# Side-chain choices in a nanobody designed against an anti-sigma factor antagonist

A surface rich in leucine, isoleucine, alanine and glycine poses a problem of shape: with few polar side chains to pair with, a binder must rely on close packing and on whatever backbone is exposed. The site considered here, on an anti-sigma factor antagonist from Eubacteriales, is such a surface, formed by helices and adjoining loops and edged by serine, aspartate and arginine. All structures and binding outcomes below are computed rather than measured, and may be mistaken.

Target sequence: MEHVISEYSKDTLTLRVRGEIDHHSAKEVREQADRAICLYRAKEVCLDLSKVEFMDSSGLGLILGRHAKAAELGGRLTVLNPSARVERILTLAGTERLIPIRREKGGEKPKAAKHISQKGRL

Starting nanobody: QVQLQESGGGLVQSGGSLRLSCAASRNNNPILTMGWYRQAPGNQRELVASIPLLGIPEYVDSVKGRFTISRDIAENTVYLQMNSLNPEDTAVYYCKGLVLLSTGLRDYWGKGTQVTVSS

Here is the predicted structure of the unmutated complex.
Amino acid sequence: MEHVISEYSKDTLTLRVRGEIDHHSAKEVREQADRAICLYRAKEVCLDLSKVEFMDSSGLGLILGRHAKAAELGGRLTVLNPSARVERILTLAGTERLIPIRREKGGEKPKAAKHISQKGRL
Amino acid sequence: QVQLQESGGGLVQSGGSLRLSCAASRNNNPILTMGWYRQAPGNQRELVASIPLLGIPEYVDSVKGRFTISRDIAENTVYLQMNSLNPEDTAVYYCKGLVLLSTGLRDYWGKGTQVTVSS
């Protein structure tokens, strides 16, 4: 039911998105995010995508629209902790110049397993 | 299905200018990056210039300062302004678009437009 969990502290609004951002969920995510952005008018708005595995064109549009909404209200949008797939889409679109990407330790342990990979595909 | 159509190629004297255009067919999927590639006879296709949806264009060194890529997002159109052309710029120029589909990222290519620079 709730697609966005908002946390506000020290003029930073963190919006944690849950689930996929696609044409089915994008409207709900947009509306929930906008209510929080408009309510708090935070100087920094962080869109936390750590729980988002999939994003299509609706998700890209949502991110761009929230950047514009935050800027309209005097704030700035940052994307936190996107998956590798989501980050690739954002990078290929060139969004990082307008919408910084930041990675933070959310209290989760770093993934170490990828450093042990072998040259197994020969 | 995204279709790309180039125009603006032709024959020009060395030192001259041409402007290429590439229009993408209407579609509901964003085109993340558009760009120009070229292929001379006997050579591999090479990048000339690319421009993302947002941000700074990228150019191959041999065209920096002479070519300018630009993009009209609303019209899904990319342009290549080519100045100070020389015979080494002679090639077929291809438009490319990187499209975000529901199934993933996919490249689309135009059919190409010939640019010929005479000495």
């Amino acid at each position: 039911m709730e697609h966005v969990i908002s946390e506000y502290s020290k003029d930073t609004l963190t919006l944690r998105v849950r689930g996929e951002i696609d044409h089915h969920s994008a409207k709900e995510v947009r509306e929930q995010a906008d209510r929080a952005i408009c309510l708090y008018r935070a100087k920094e708005v962080c869109l936390d995508l750590s729980k988002v595995e999939f994003m299509d064109s609706s998700g890209l549009g949502l991110i761009l629209g929230r950047h514009a909404k935050a800027a309209e209200l005097g704030g700035r949008l940052t994307v936190l902790n996107p998956s590798a797939r989501v980050e690739r889409i954002l990078t290929l679109a060139g969004t990082e110049r307008l919408i910084p990407i930041r990675r933070e330790k959310g209290g989760e342990k770093p993934k170490a397993a990828k450093h042990i990979s072998q040259k197994g595909r020969l | 299905q995204v279709q790309l159509q180039e125009s603006g190629g032709g024959l020009v004297q060395s030192g001259g200018s041409l402007r290429l255009s590439c229009a993408a067919s209407r579609n509901n999927n964003p085109i993340l990056t558009m760009g120009w590639y070229r292929q001379a006879p006997g050579n591999q296709r090479e990048l000339v210039a690319s421009i993302p949806l947002l941000g700074i264009p990228e150019y191959v060194d041999s065209v920096k300062g002479r070519f300018t890529i630009s993009r009209d997002i609303a019209e899904n159109t990319v342009y290549l302004q080519m100045n100070s052309l020389n015979p080494e710029d002679t090639a077929v120029y291809y438009c490319k678009g990187l499209v975000l589909l529901s199934t993933g990222l996919r490249d689309y290519w135009g059919k190409g437009t010939q640019v010929t620079v005479s000495s």

Residues are numbered sequentially along each chain, without an antibody scheme. Each candidate is compared with the parent, the best design so far. Edits are always in the binder.

1. L105->F enlarges a CDR3 leucine that lies against target R88 and L92. The candidate is predicted to bind worse. The phenylalanine keeps both contacts and reaches target I89, but binder L32 loses its hold on that residue, so the ring may merely displace a useful neighbor.

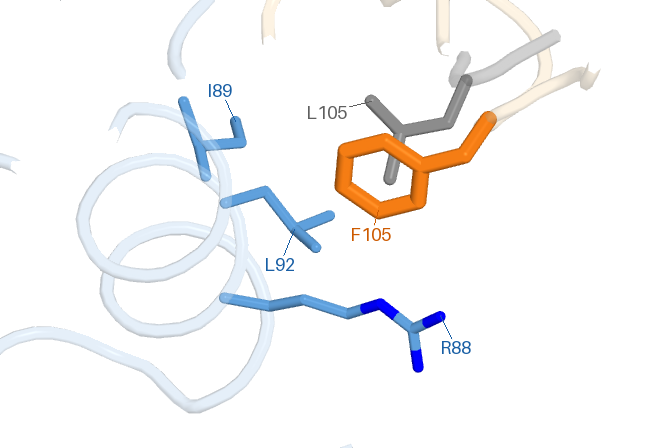
L105->F beside target R88, I89 and L92, with the old side chain gray, the new one orange and target residues blue. Only one of the repeated predictions is pictured each time, with dashes for its possible hydrogen bonds; the discussion ignores those that don't recur across predictions.

2. L53->Y and L54->V alter adjacent CDR2 leucines. Both form backbone hydrogen bonds with target A93; the first also packs on A93, the second on target T95 and L98. Predicted binding is worse, and no reliable pose emerges. Either a bulky ring or a shorter, branched side chain could unsettle this backbone pairing.

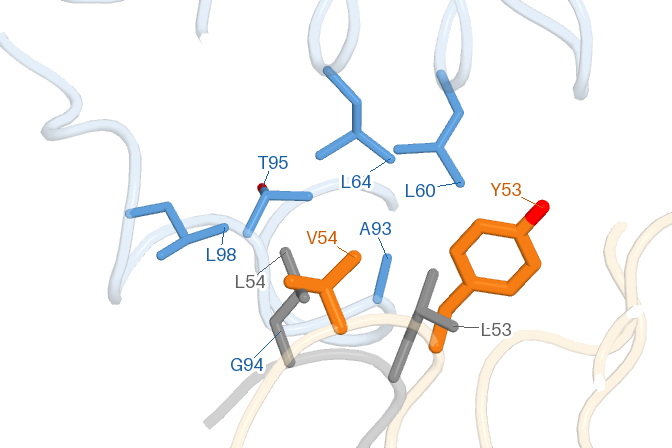
L53->Y and L54->V near target A93, T95 and L98.

3. L32->G removes a CDR1 side chain touching target I89, L92 and A93, while L105->M replaces the leucine on target R88 and L92. This pair is predicted to bind far worse. Its placement is uncertain, but glycine plausibly leaves a hydrophobic gap and loosens the loop; the methionine's share is unknown.

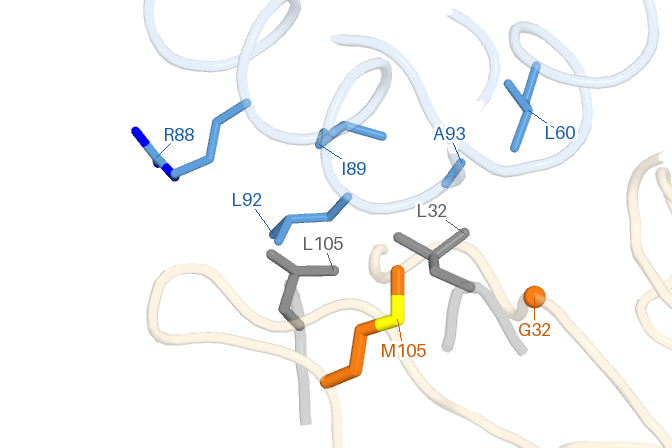
L32->G and L105->M near target R88, I89, L92 and A93.

4. L53->A trims the leucine on target A93, and I56->L reshapes the CDR2 residue on target R97. The prediction is for worse binding, without a dependable pose. Alanine buries less surface, a possible cause that cannot be separated from the changed branching at binder position 56.

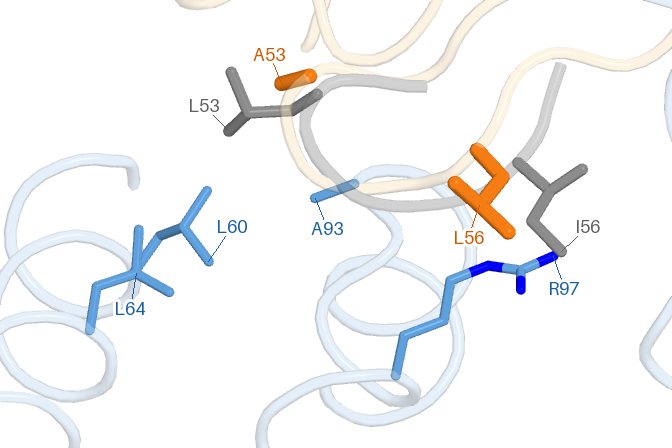
L53->A and I56->L near target A93 and R97.

5. N29->S changes a CDR1 residue with no steady target contact, and L54->N puts an amide in place of the leucine on target T95 and L98. Far worse binding is predicted, and the complex cannot be modelled confidently. Burying a polar group is the likelier cost, although the edits are not tested apart.

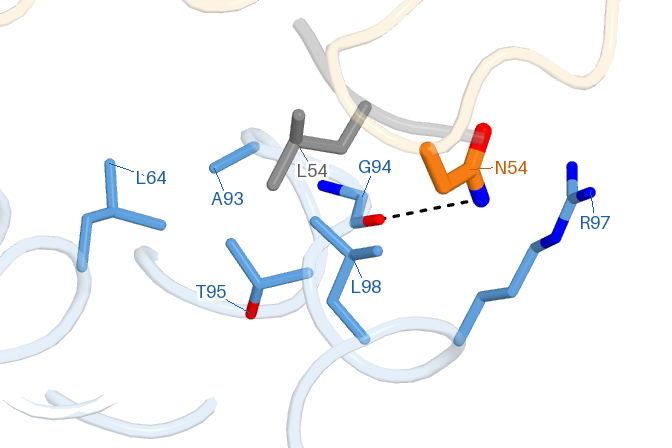
L54->N near target A93, T95 and L98.

6. L32->M and L98->N replace binder leucines that both touch target L92, the former also reaching I89 and A93. The candidate is expected to bind far worse. No trustworthy pose is found; asparagine in CDR3 may leave the target's leucine poorly covered, and methionine may fit differently.

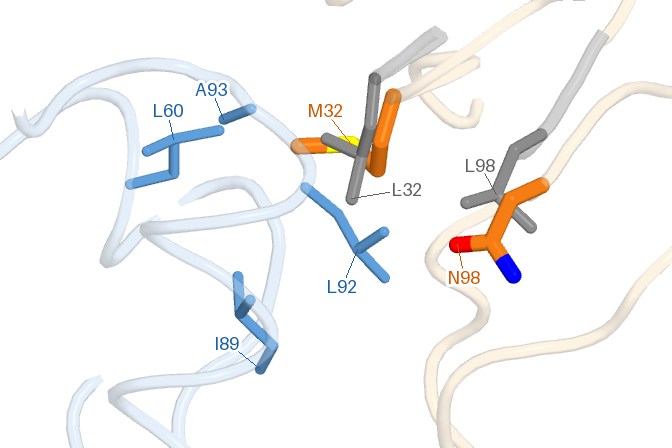
L32->M and L98->N around target I89, L92 and A93.

7. P52->T and L53->M change CDR2 residues resting on target G94 and A93, respectively. Together they are predicted to bind better, and the candidate becomes the parent. The threonine touches target L92, A93 and G94, while the methionine keeps the backbone bond to A93 and extends to target L60. Broader packing may outweigh the losses, which include binder T33's hydrogen bond to the target L92 backbone. Neither edit can be credited alone.

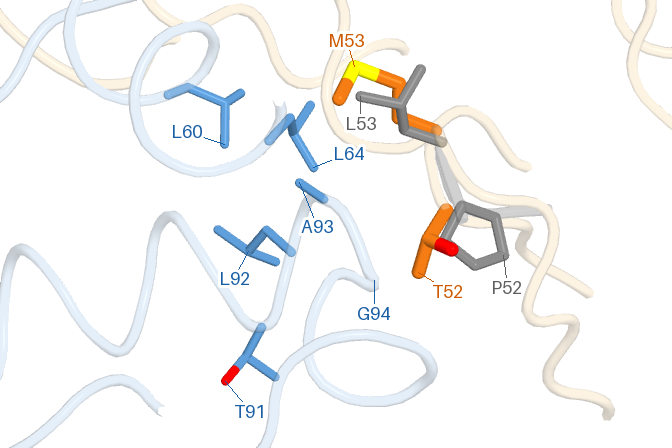
P52->T and L53->M near target L60, L92, A93 and G94.

8. L54->F places a ring where leucine packs on target G94 and T95 and hydrogen-bonds through backbone to A93 and R97. L100->V shortens a CDR3 residue on target D56 and I89. Binding is predicted to be far worse, and the pose is unresolved. Crowding by the ring or lost reach in CDR3 could be responsible.

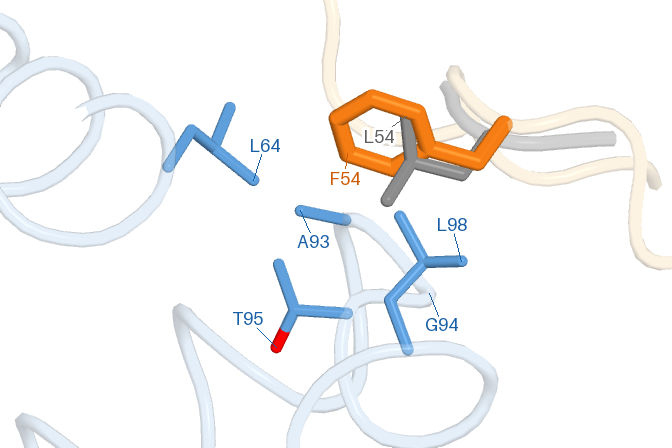
L54->F, laid onto the earlier design's pose, near target A93, G94 and T95.

9. P30->Y replaces a CDR1 proline that now touches only target S57. The candidate is predicted to bind far better and is carried forward. The tyrosine packs on target S57, L60 and G61 and gains a backbone hydrogen bond to S57, which binder N29 now touches too. Because glycine has no side chain, the helix probably offers room at G61 for a flat ring.

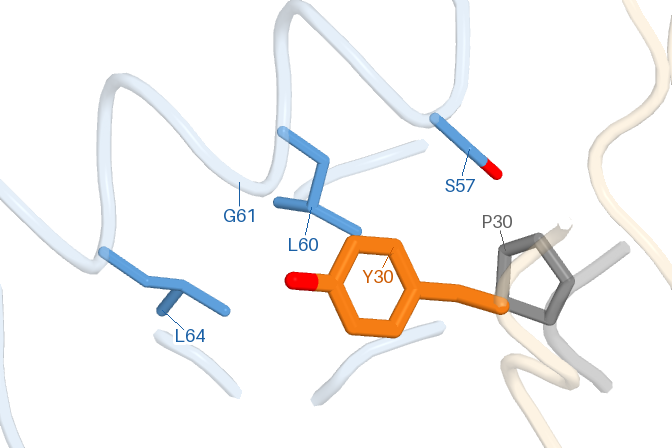
P30->Y against target S57, L60, G61 and L64.

10. L100->H changes a leucine now packed on target D56, S57, L60 and I89, with a backbone hydrogen bond to S57; L101->Y changes a neighbor that only grazes target D56. The predicted result is far worse binding. Histidine hydrogen-bonds to the target M55 backbone but gives up S57 and L60, the new tyrosine finds no steady partner, and binder Y30 loses its bond to S57. One new polar contact apparently cannot repay these losses.

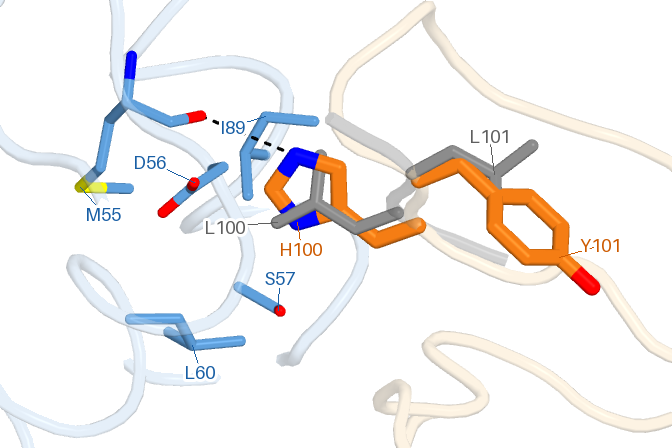
L100->H and L101->Y near target M55, D56, S57, L60 and I89.

11. E58->K reverses the charge of a CDR2 residue that has no lasting contact with the target. Predicted binding is essentially unchanged, and the parent stays. Lysine finds no steady partner either, suggesting that this position lies outside the interface.

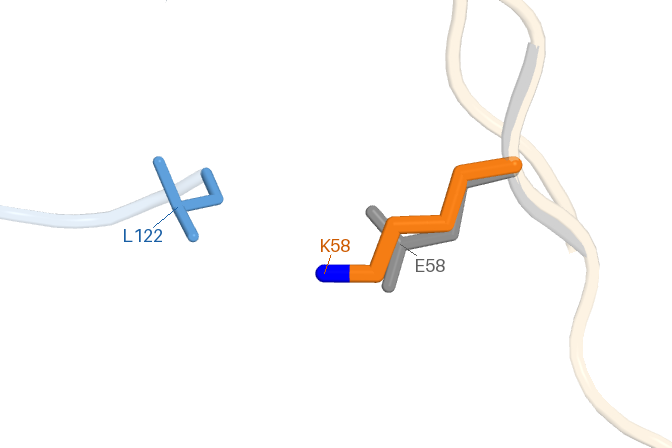
E58->K, with the old binder laid onto the new pose, shown with target L122.

12. L54->R introduces a charge where leucine packs on target G94, T95 and L98, and G104->Y enlarges a CDR3 glycine that just brushes target R85. This candidate is predicted to bind far worse and has no well-defined pose. Arginine may be unwelcome in a nonpolar spot near target R97, or the loop may need its glycine.

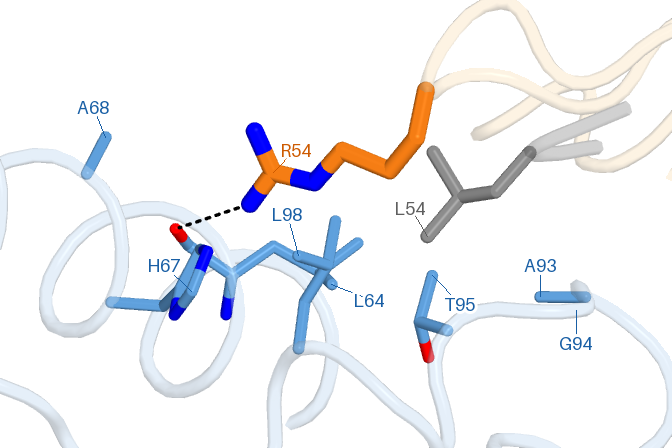
L54->R near target A93, G94, T95 and L98.

13. Y30->P restores proline in place of the tyrosine on target S57, L60 and G61, while T33->I changes a CDR1 residue on target L92. Far worse binding is again predicted. Isoleucine keeps the L92 contact, but proline retains only its packing on S57. Since the opposite edit at position 30 helped on its own, losing tyrosine is the probable cause.

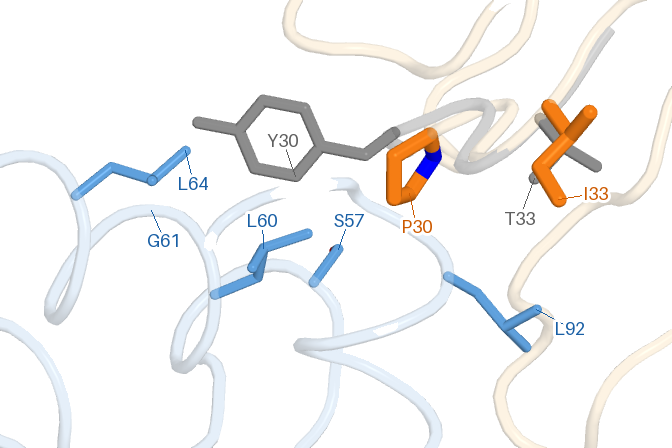
Y30->P and T33->I near target S57, L60, G61 and L92.

14. Y30->Q exchanges the same tyrosine, with its three target partners and backbone bond, for a flexible amide. The candidate is predicted to bind far worse. Glutamine preserves the hydrogen bond and the packing on target S57 and L60, yet misses G61, and binder T33 and T52 lose target L92. The bond alone thus seems insufficient without the ring.

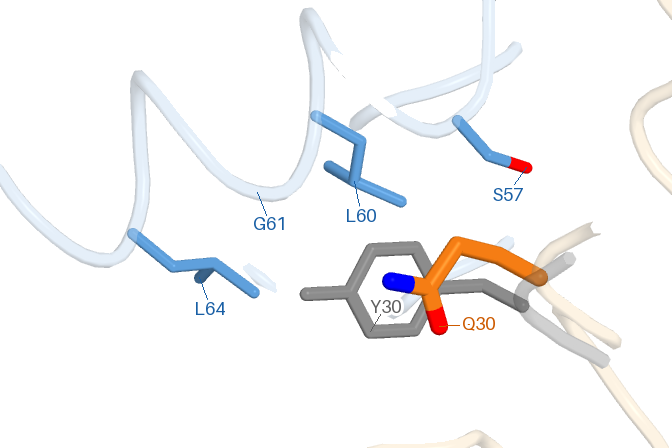
Y30->Q beside target S57, L60 and G61.

15. T33->I alters the threonine on target L92, this time with L54->M at the leucine on target G94, T95 and L98. Better binding is predicted, making this the new parent. Both residues keep their packing partners, and binder Y30 reaches target L64. Binder M54 retains the backbone bond to target A93, though M53 loses its own and the backbone bonds to target R97 disappear. Isoleucine may suit L92 better than threonine, and methionine may adapt while staying nonpolar, but the gain belongs to the pair.

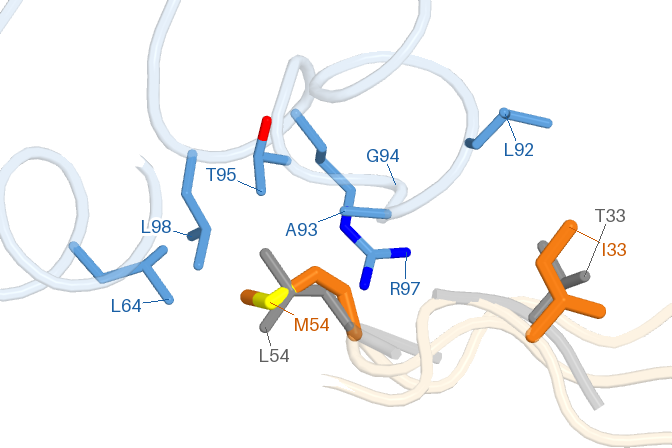
T33->I and L54->M near target L92, A93, G94, T95 and L98.

16. I33->L shifts the branch point of the side chain resting on target L92. The candidate is predicted to bind worse, so the parent is retained. Leucine makes only glancing contact with L92, although binder M53 regains its backbone bond to target A93. Branching near the backbone, shared by threonine and isoleucine, probably positions this contact better.

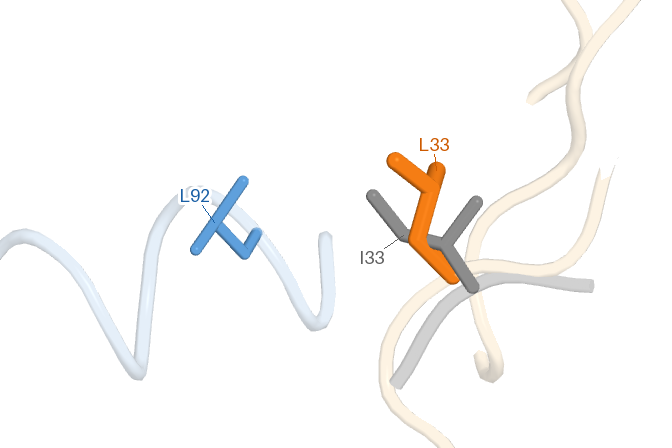
I33->L beside target L92.

The best design is candidate 15, carrying P30->Y, T33->I, P52->T, L53->M and L54->M. It has a confidently modelled interface and is predicted to bind far better than the starting nanobody.

Final sequence: QVQLQESGGGLVQSGGSLRLSCAASRNNNYILIMGWYRQAPGNQRELVASITMMGIPEYVDSVKGRFTISRDIAENTVYLQMNSLNPEDTAVYYCKGLVLLSTGLRDYWGKGTQVTVSS

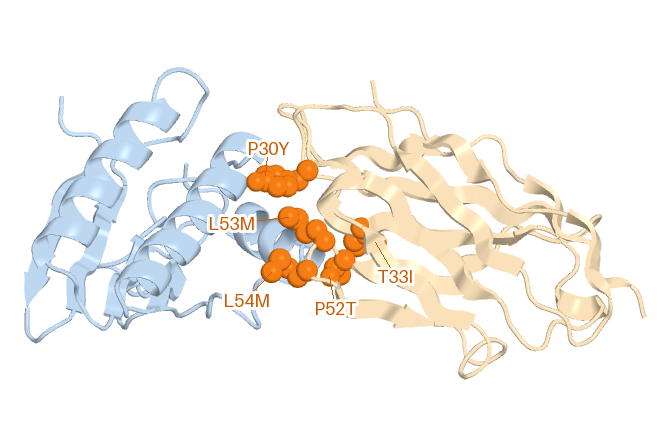
The final complex, with the target pale blue, the binder pale orange and side chains that differ from the start as orange spheres.

For this target, the predictions favor closely fitted, largely nonpolar side chains supported by backbone hydrogen bonds. The clearest preference is for tyrosine at binder position 30, lying across target S57, L60, G61 and L64. Target L92 is best covered by binder L32, L98 and a beta-branched residue at 33, with binder L100 bridging target S57, L60 and I89. In CDR2, the favored combination is threonine at 52 and methionines at 53 and 54, following target A93 through L98 and keeping a backbone bond to A93.

The predictions disfavor proline or glutamine at binder position 30, leucine at 33 and phenylalanine at 105. On the weaker evidence of paired edits, they also discourage polar, charged or aromatic residues at 54, and shrinking or adding polarity to the binder's leucines at 32, 98 and 100.